Researcher: The target is a BamD-like domain-containing outer membrane lipoprotein from Planctomycetota.

Target sequence: MVLEKHDYKTSSTKLKSVVDKYPKSGIAPEAQYWLGVSEYKATHNVDALLNAWRKIMNDYPNSIWADKVSFAF

Starting nanobody, numbered sequentially: QVQLQESGGGLVQPGGSLRLSCAASGSSIRINFVGWYRQAPGKQREPVAISYTSGSTSYAEPVKGRFTISRDNAQNKVYLQMNSLKPEDTAVYYCWLFDLEDFTASWGQGTQVTVSS

Predicted complex (target, then binder):
């Protein structure tokens, strides 16, 4: 998935839809990662980023995306 | 370009203390995650302490209660106070910054800490 330069709120909506509709798909961990990034860029709220990434650790612990965010915990 | 320069490492006896310092340039630590990692010989680099922009901190279990991370946002410096040092704390310690604008990590060169009788 590709983040658009100026439209982080729309990107958040699309990424959340992917995770909500296809939570067991192979792309869901990556979508959750970019959802965290997109929400942070839209709001500058660090907790939004960390909460989104913690869901990766909880829901997709064997994914390489869990490894990618583990530095933050 | 972010640059991180550690200092304060050295040789210390068990039970001793050291204070590591990290001077950052090229980015403000105030708006970014900063922290300390370490790498012992033959092991993977591991997190030691992280300071989040919210003011909260995270510590690896082996160092809780003994190590304290702090920052000086005005001088753009990060510190690690290491107390009650043990031989198993022997490692190269790396200052680390995670840039929240581009989601990239930057690392210092590392400073050696050796805890030995």
């Amino acid at each position: 998935m590709v983040l658009e330069k100026h439209d982080y709120k729309t990107s958040s909506t699309k990424l959340k839809s992917v995770v909500d509709k296809y939570p067991k798909s192979g792309i869901a961990p990556e979508a959750q990662y970019w959802l965290g990034v997109s929400e942070y860029k839209a709001t500058h709220n660090v907790d939004a980023l960390l909460n989104a990434w913690r869901k990766i650790m909880n829901d997709y612990p064997n994914s390489i995306w869990a490894d990618k965010v583990s530095f933050a915990f | 370009q972010v640059q991180l320069q550690e200092s304060g490492g050295g040789l210390v006896q068990p039970g001793g203390s050291l204070r590591l310092s990290c001077a950052a340039s090229g980015s403000s630590i105030r708006i970014n995650f900063v922290g300390w990692y370490r790498q012992a010989p033959g092991k993977q680099r591991e997190p030691v302490a992280i300071s989040y922009t919210s003011g909260s901190t995270s510590y690896a279990e082996p160092v809780k209660g003994r190590f304290t991370i702090s920052r000086d946002n005005a001088q753009n410096k990060v510190y690690l106070q290491m107390n009650s040092l043990k031989p198993e704390d022997t490692a190269v310690y790396y200052c680390w910054l995670f840039d929240l604008e581009d989601f990239t990590a930057s690392w210092g060169q590392g400073t050696q800490v050796t805890v030995s009788s």

Modeller: All the structures and binding effects here are computed, not measured.

Researcher: Hypothetically, would I50Y make this binder worse or better at binding the target?

Modeller: Worse, by prediction. It replaces a branched aliphatic side chain in CDR2 with a larger aromatic one. Neither version settles into a reliable pose, so contacts cannot explain the loss. We keep Ile50.

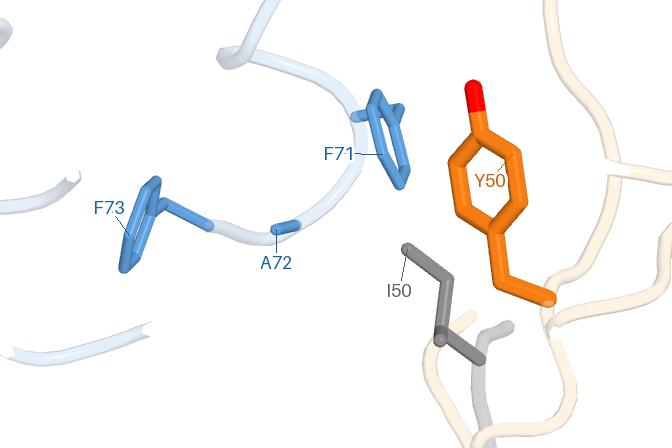
I50Y, with the old side chain in gray, the new one in orange and target Phe71, Ala72 and Phe73 in blue. These views use one predicted model apiece and draw its polar contacts as dashes; only those that persist from model to model count as bonds in the text.

Researcher: What does E101Q do to affinity?

Modeller: It leaves predicted affinity about where it was. Removing this CDR3 charge gives a pose in which Gln101 just grazes target Tyr40 and Lys41, apparently too lightly to matter. The starting design stays.

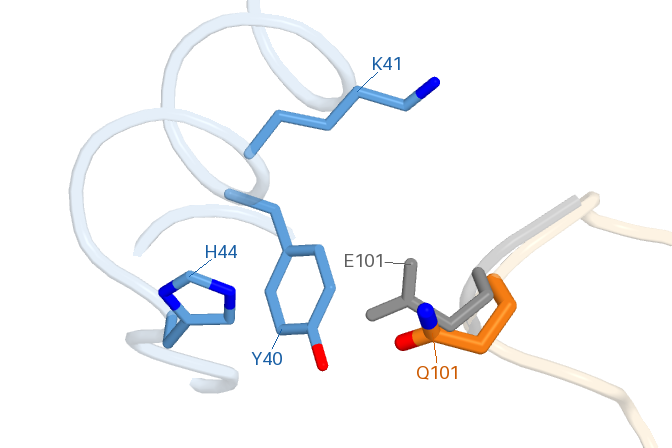
E101Q, shown with target Tyr40, Lys41 and His44.

Researcher: True or false: relative to the best design so far, F33N+I50F would favor binding.

Modeller: False; it is predicted to disfavor binding. CDR1 loses an aromatic ring and CDR2 gains one. The placement on the target remains uncertain, and neither mutation can be blamed individually. Both are dropped.

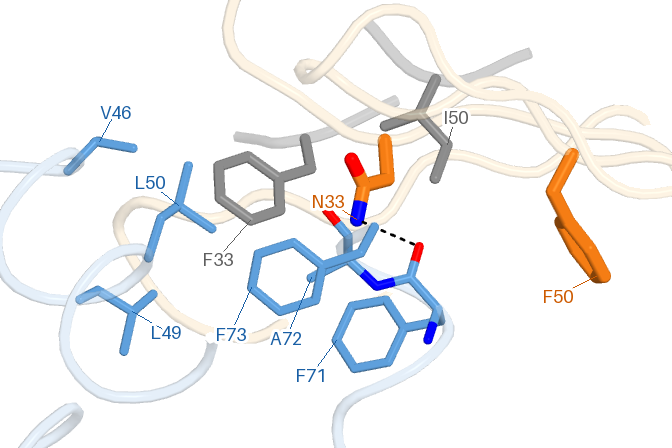
F33N+I50F, shown with target Val46, Leu49, Leu50, Phe71, Ala72 and Phe73.

Researcher: Does T53M make the binder stickier?

Modeller: No, less sticky in the predictions. A small polar CDR2 residue becomes long and hydrophobic, but with no dependable pose before or after, the cause is unclear. The binder keeps Thr53.

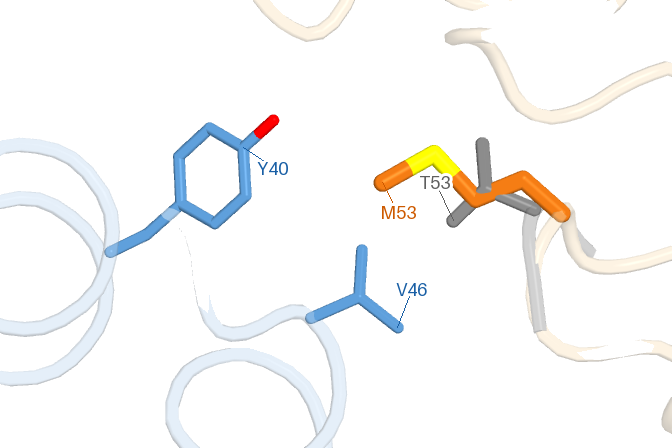
T53M, shown with target Tyr40 and Val46.

Researcher: Comment on whether A105W favors or disfavors binding.

Modeller: It strongly favors predicted binding. The alanine version has no settled pose, whereas the mutant docks with Trp105, in CDR3, against target Phe71. The broad indole ring probably supplies a hydrophobic anchor that a methyl group cannot. This becomes the best design so far.

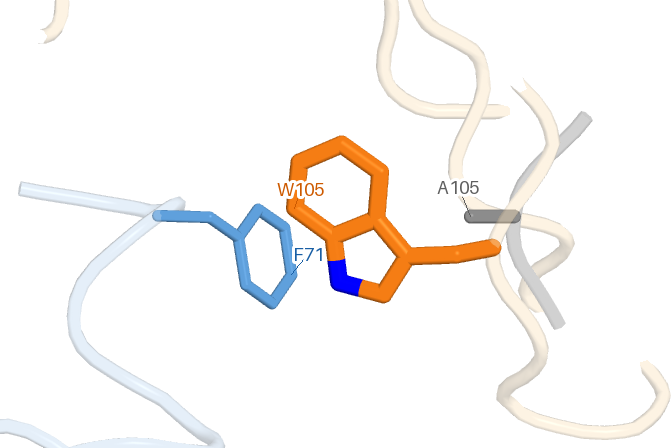
A105W, shown with target Phe71.

Researcher: Would I50D+F98L make that design worse or better at binding?

Modeller: Far worse, as modelled. Beforehand, binder Ile50 lies against target Ala72 and Phe73, and Phe98 in CDR3 against target Trp53 and Phe71. Afterwards there is no reliable pose. Putting a charge against a hydrophobic patch is a plausible cause, though this step cannot separate the mutations. We keep neither.

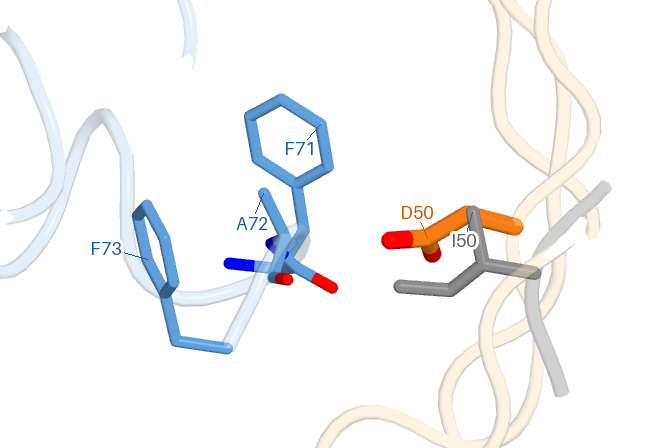
I50D, shown with target Phe71, Ala72 and Phe73.

Researcher: What does I31D+F98L do to affinity?

Modeller: It raises predicted affinity. Binder position 31, in CDR1, makes no lasting target contact as either residue. Leu98 still rests on target Trp53 but gives up the contact with Phe71, so the contacts do not explain the gain, and neither mutation can take sole credit. Leucine is evidently acceptable here, which points toward Asp50 as the trouble in the previous step. Both mutations carry forward.

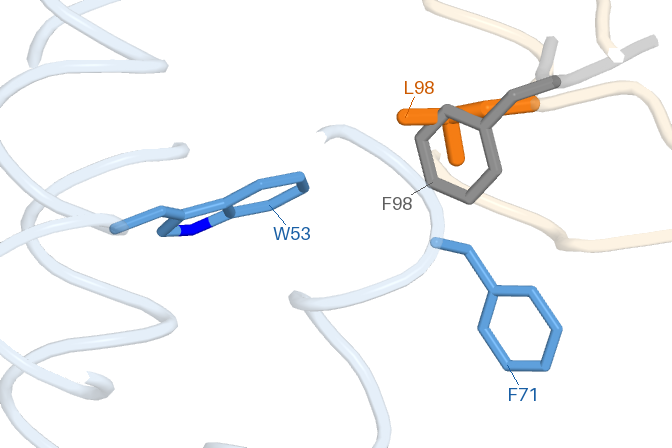
F98L, shown with target Trp53 and Phe71.

Researcher: True or false: L100Y+F103W would favor binding over the best design so far.

Modeller: False; it is expected to disfavor binding heavily. In CDR3, Leu100 sits on target Tyr40, and Phe103 nestles among target Val37, Tyr40, Lys41, Leu49 and Trp53. The replacements keep those partners, while Tyr100 adds packing and a backbone hydrogen bond with target Lys41, and Trp103 reaches target Trp34.

Elsewhere, binder Phe33 and Thr53 pick up target Tyr40, but Phe33 leaves target Val46, Ile50 leaves target Phe73, and binder Tyr52 loses its hydrogen bond to the target's Ala72 backbone. The extra bulk may shift the whole nanobody, gaining local contacts at the expense of the overall fit. The pair is dropped.

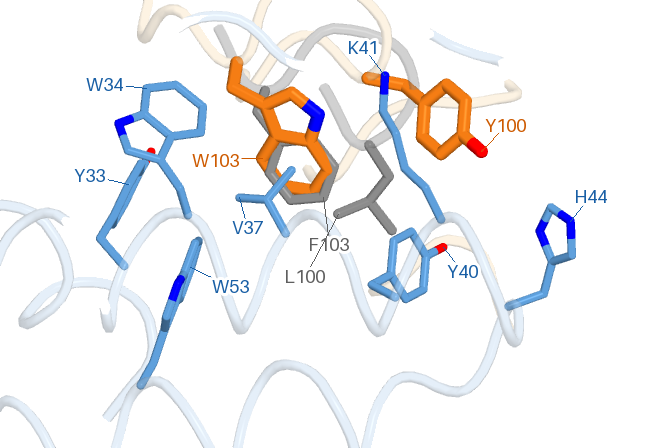
L100Y+F103W, shown with target residues including Trp34, Val37, Tyr40, Lys41 and Trp53.

Researcher: Does L100T+T104S make the binder stickier?

Modeller: No, it is predicted to be less sticky. Thr100 still meets target Tyr40, and binder position 104 has no stable contact either way. Again binder Phe33 and Thr53 gain Tyr40, while Ile50 loses target Phe73 and Tyr52 loses its bond to target Ala72. Both larger and smaller replacements of Leu100 accompany this shift, so leucine may help seat the binder, although neither is tested alone. The best design so far stands.

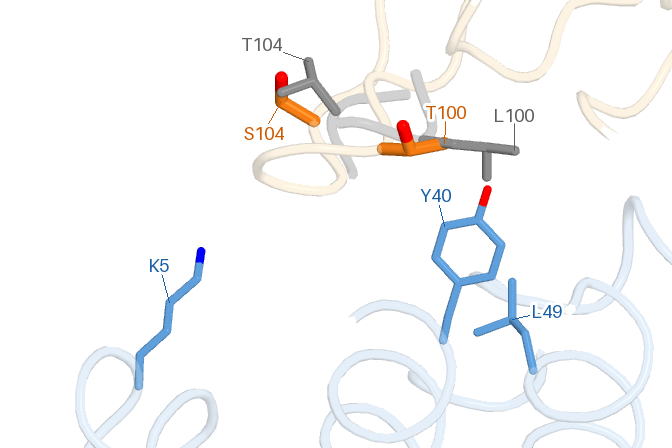
L100T+T104S, shown with target Lys5, Tyr40 and Leu49.

Researcher: Comment on whether T53N+S54D favors or disfavors binding.

Modeller: It favors binding in the predictions. In CDR2, Thr53 only brushes target Val46, and Ser54 has no steady partner. Now Asn53 hydrogen-bonds to target Tyr40, and Asp54 rests against Val46. An amide suits a tyrosine hydroxyl, and this time the bond comes without losing the contacts at target Ala72 and Phe73, which may explain the gain. The credit belongs to the pair, and both carry forward.

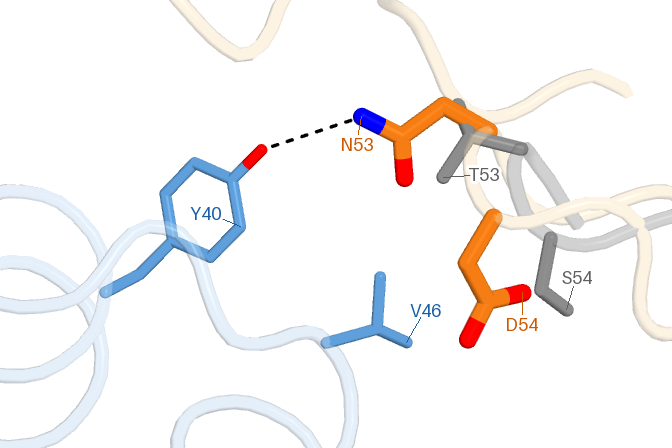
T53N+S54D, shown with target Tyr40 and Val46.

Researcher: Hypothetically, would S28I+R30S make binding worse or better?

Modeller: Neither, by prediction. These CDR1 positions make no sustained contact with the target before or after, so the added hydrophobic group and the lost charge probably have little to act on. We keep neither.

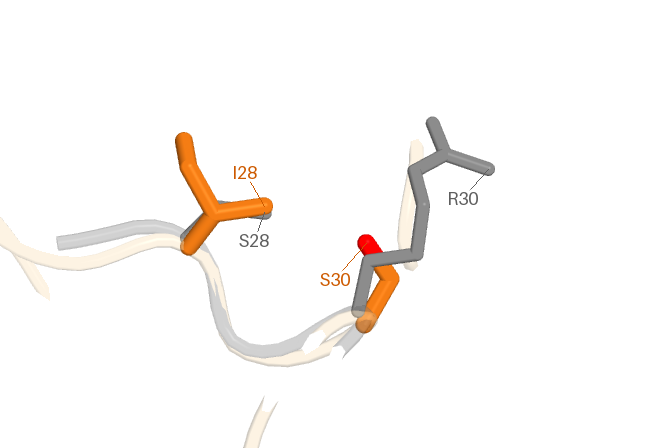
S28I+R30S, with no target residue close enough to be drawn.

Researcher: What does R30S+S58N do to affinity?

Modeller: It leaves computed affinity essentially alone. Binder position 30 stays out of contact. In CDR2, Ser58 has no regular partner, and the longer Asn58 only skims target Phe73. The pair is not retained.

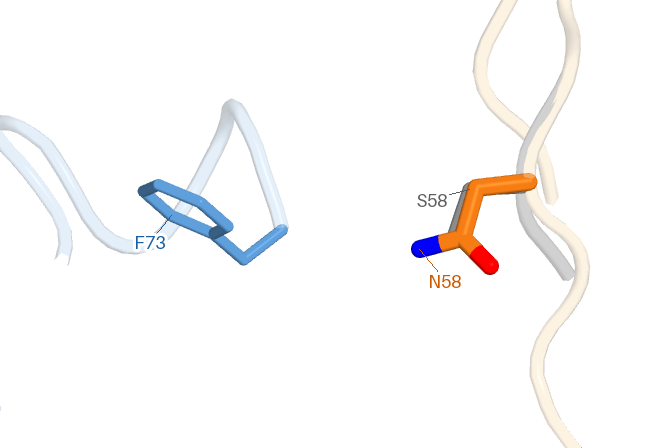
S58N, shown with target Phe73.

Researcher: True or false: R30S+V34M would favor binding.

Modeller: False; predicted binding is about unchanged. Neither CDR1 position engages the target steadily, with the old residues or the new, which fits the lack of effect. The best design so far stays.

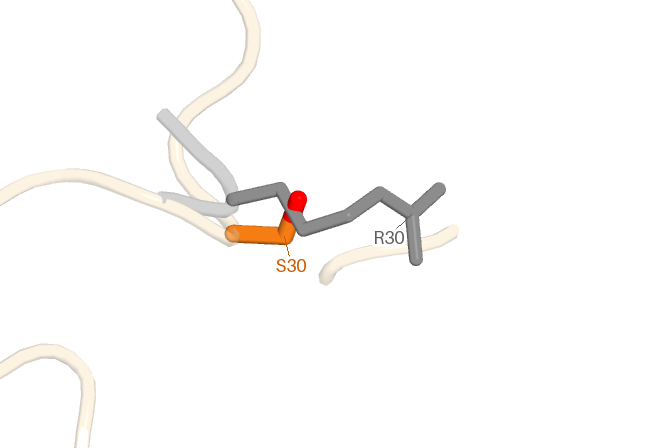
R30S, with no target residue near enough to be drawn.

Researcher: Does S58N alone make the binder stickier?

Modeller: No, about equally sticky as modelled. Asn58 now hydrogen-bonds to the backbone of target Phe73, a bond serine does not make. At the edge of the interface, it may merely replace a bond to water. Ser58 remains.

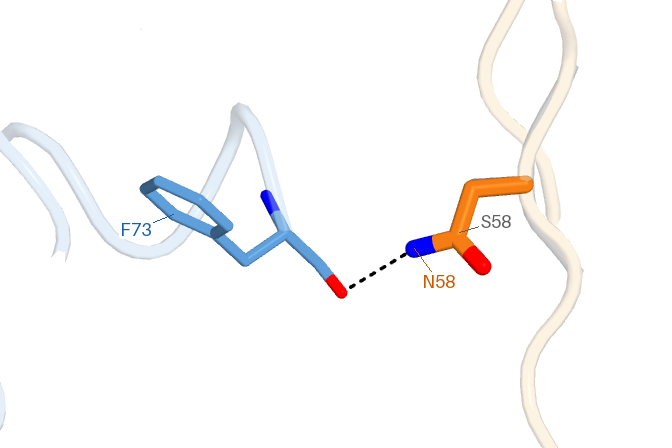
S58N, shown with target Phe73.

Researcher: Comment on whether W105L favors or disfavors binding.

Modeller: It is predicted to do neither. In the best design so far, Trp105 hydrogen-bonds to target Tyr33 and lies against target Trp53, Lys68 and Phe71. Leu105 keeps only Phe71. The binder's framework Arg45 also loses its salt bridge to target Asp67 and its contact with Phe71, and binder Trp96 leaves target Ala72, while Leu98 gains Phe71.

The contacts do not readily explain why so much loss costs so little. Given the earlier gain over alanine, covering Phe71 with a sizeable hydrophobic group may be what matters most. Trp105 stays.

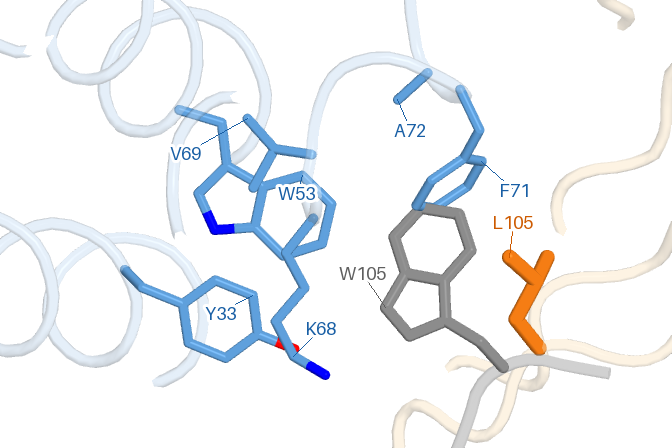
W105L, shown with target residues including Tyr33, Trp53, Lys68 and Phe71.

Researcher: Would L98F+W105L make binding worse or better?

Modeller: Neither, in the predictions. Phe98 touches target Phe71 as well as the Trp53 that leucine contacts. Leu105 again keeps only Phe71, with the same losses at binder Arg45 and Trp96. Since W105L alone is also neutral, position 98 seems to accept either hydrophobic residue. We keep neither mutation.

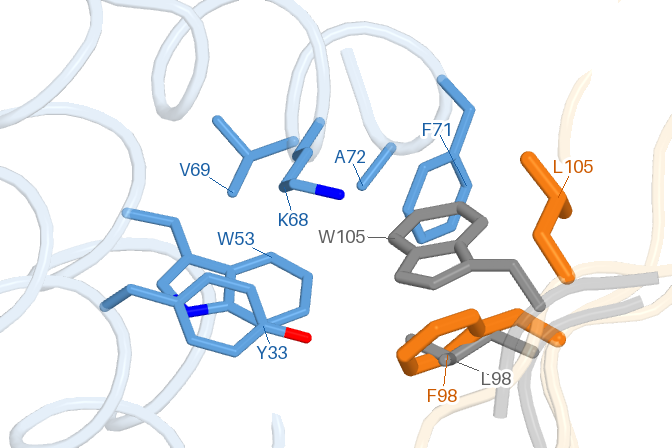
L98F+W105L, shown with target residues including Tyr33, Trp53, Lys68 and Phe71.

Researcher: What does I50L+W105F do to affinity?

Modeller: It sharply reduces predicted affinity. Binder Leu50 keeps target Ala72 but loses Phe73. Phe105 holds target Lys68 and Phe71 but lacks tryptophan's contact with Trp53 and hydrogen bond to Tyr33. CDR2 also loosens: binder Tyr52 and Asp54 leave target Val46, and Asn53 loses its bond to target Tyr40.

Because position 105 tolerates leucine, I suspect the altered branching at binder position 50, but this step does not isolate it. Both mutations are dropped.

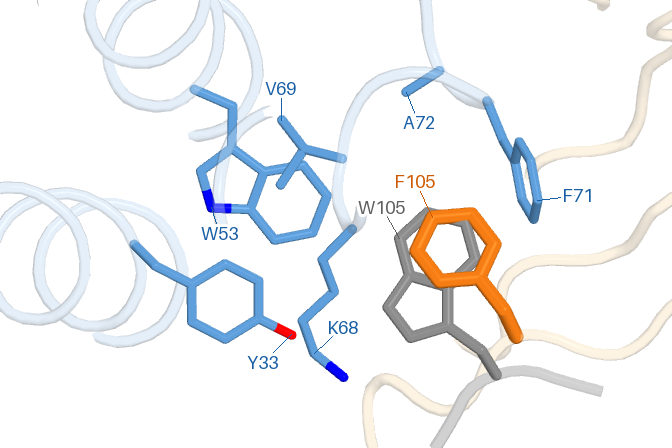
W105F, shown with target residues including Tyr33, Trp53, Lys68 and Phe71.

Researcher: Which design comes out best overall?

Modeller: The one carrying I31D+T53N+S54D+F98L+A105W. It has a confidently modelled interface and is predicted to bind far better than the start.

Final sequence: QVQLQESGGGLVQPGGSLRLSCAASGSSIRDNFVGWYRQAPGKQREPVAISYNDGSTSYAEPVKGRFTISRDNAQNKVYLQMNSLKPEDTAVYYCWLLDLEDFTWSWGQGTQVTVSS

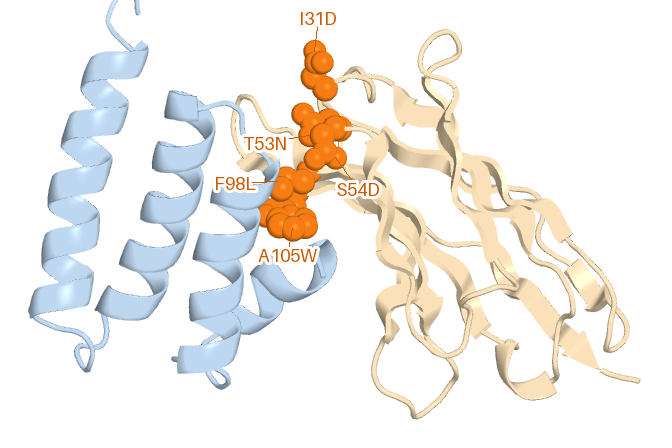
The whole final complex, with the target in pale blue, the binder in pale orange and side chains that differ from the start as orange spheres.

Researcher: What does this target want from a binder?

Modeller: The predictions favor well-fitted hydrophobic cover of its largely helical surface. Target Phe71 is a hub, met by binder Trp96 and Trp105 and by framework Tyr37, Arg45 and Trp107. Position 105 does best with a large hydrophobic side chain, tryptophan or leucine. Leucine or phenylalanine at 98 covers target Trp53, Phe103 fits among target Val37, Tyr40, Lys41, Leu49 and Trp53, and Leu100 rests on Tyr40.

Outside CDR3, they favor isoleucine at binder position 50, against target Ala72 and Phe73, and the polar Asn53 and Asp54 pair by target Tyr40 and Val46. The design also retains aromatics at binder positions 33 and 52, both on Val46, with Tyr52 bonding to the target's Ala72 backbone. Arg45 pairs with target Asp67, though that salt bridge appears dispensable.

The predictions argue against replacing Ile50, since every design that does so fares worse, although only tyrosine is tested alone. They also discourage enlarging binder positions 100 and 103 together, and show no reward for the changes tried at 28, 30, 34 and 58. Above all, avoid adding contacts at the cost of the binder's hold on target Ala72 and Phe73.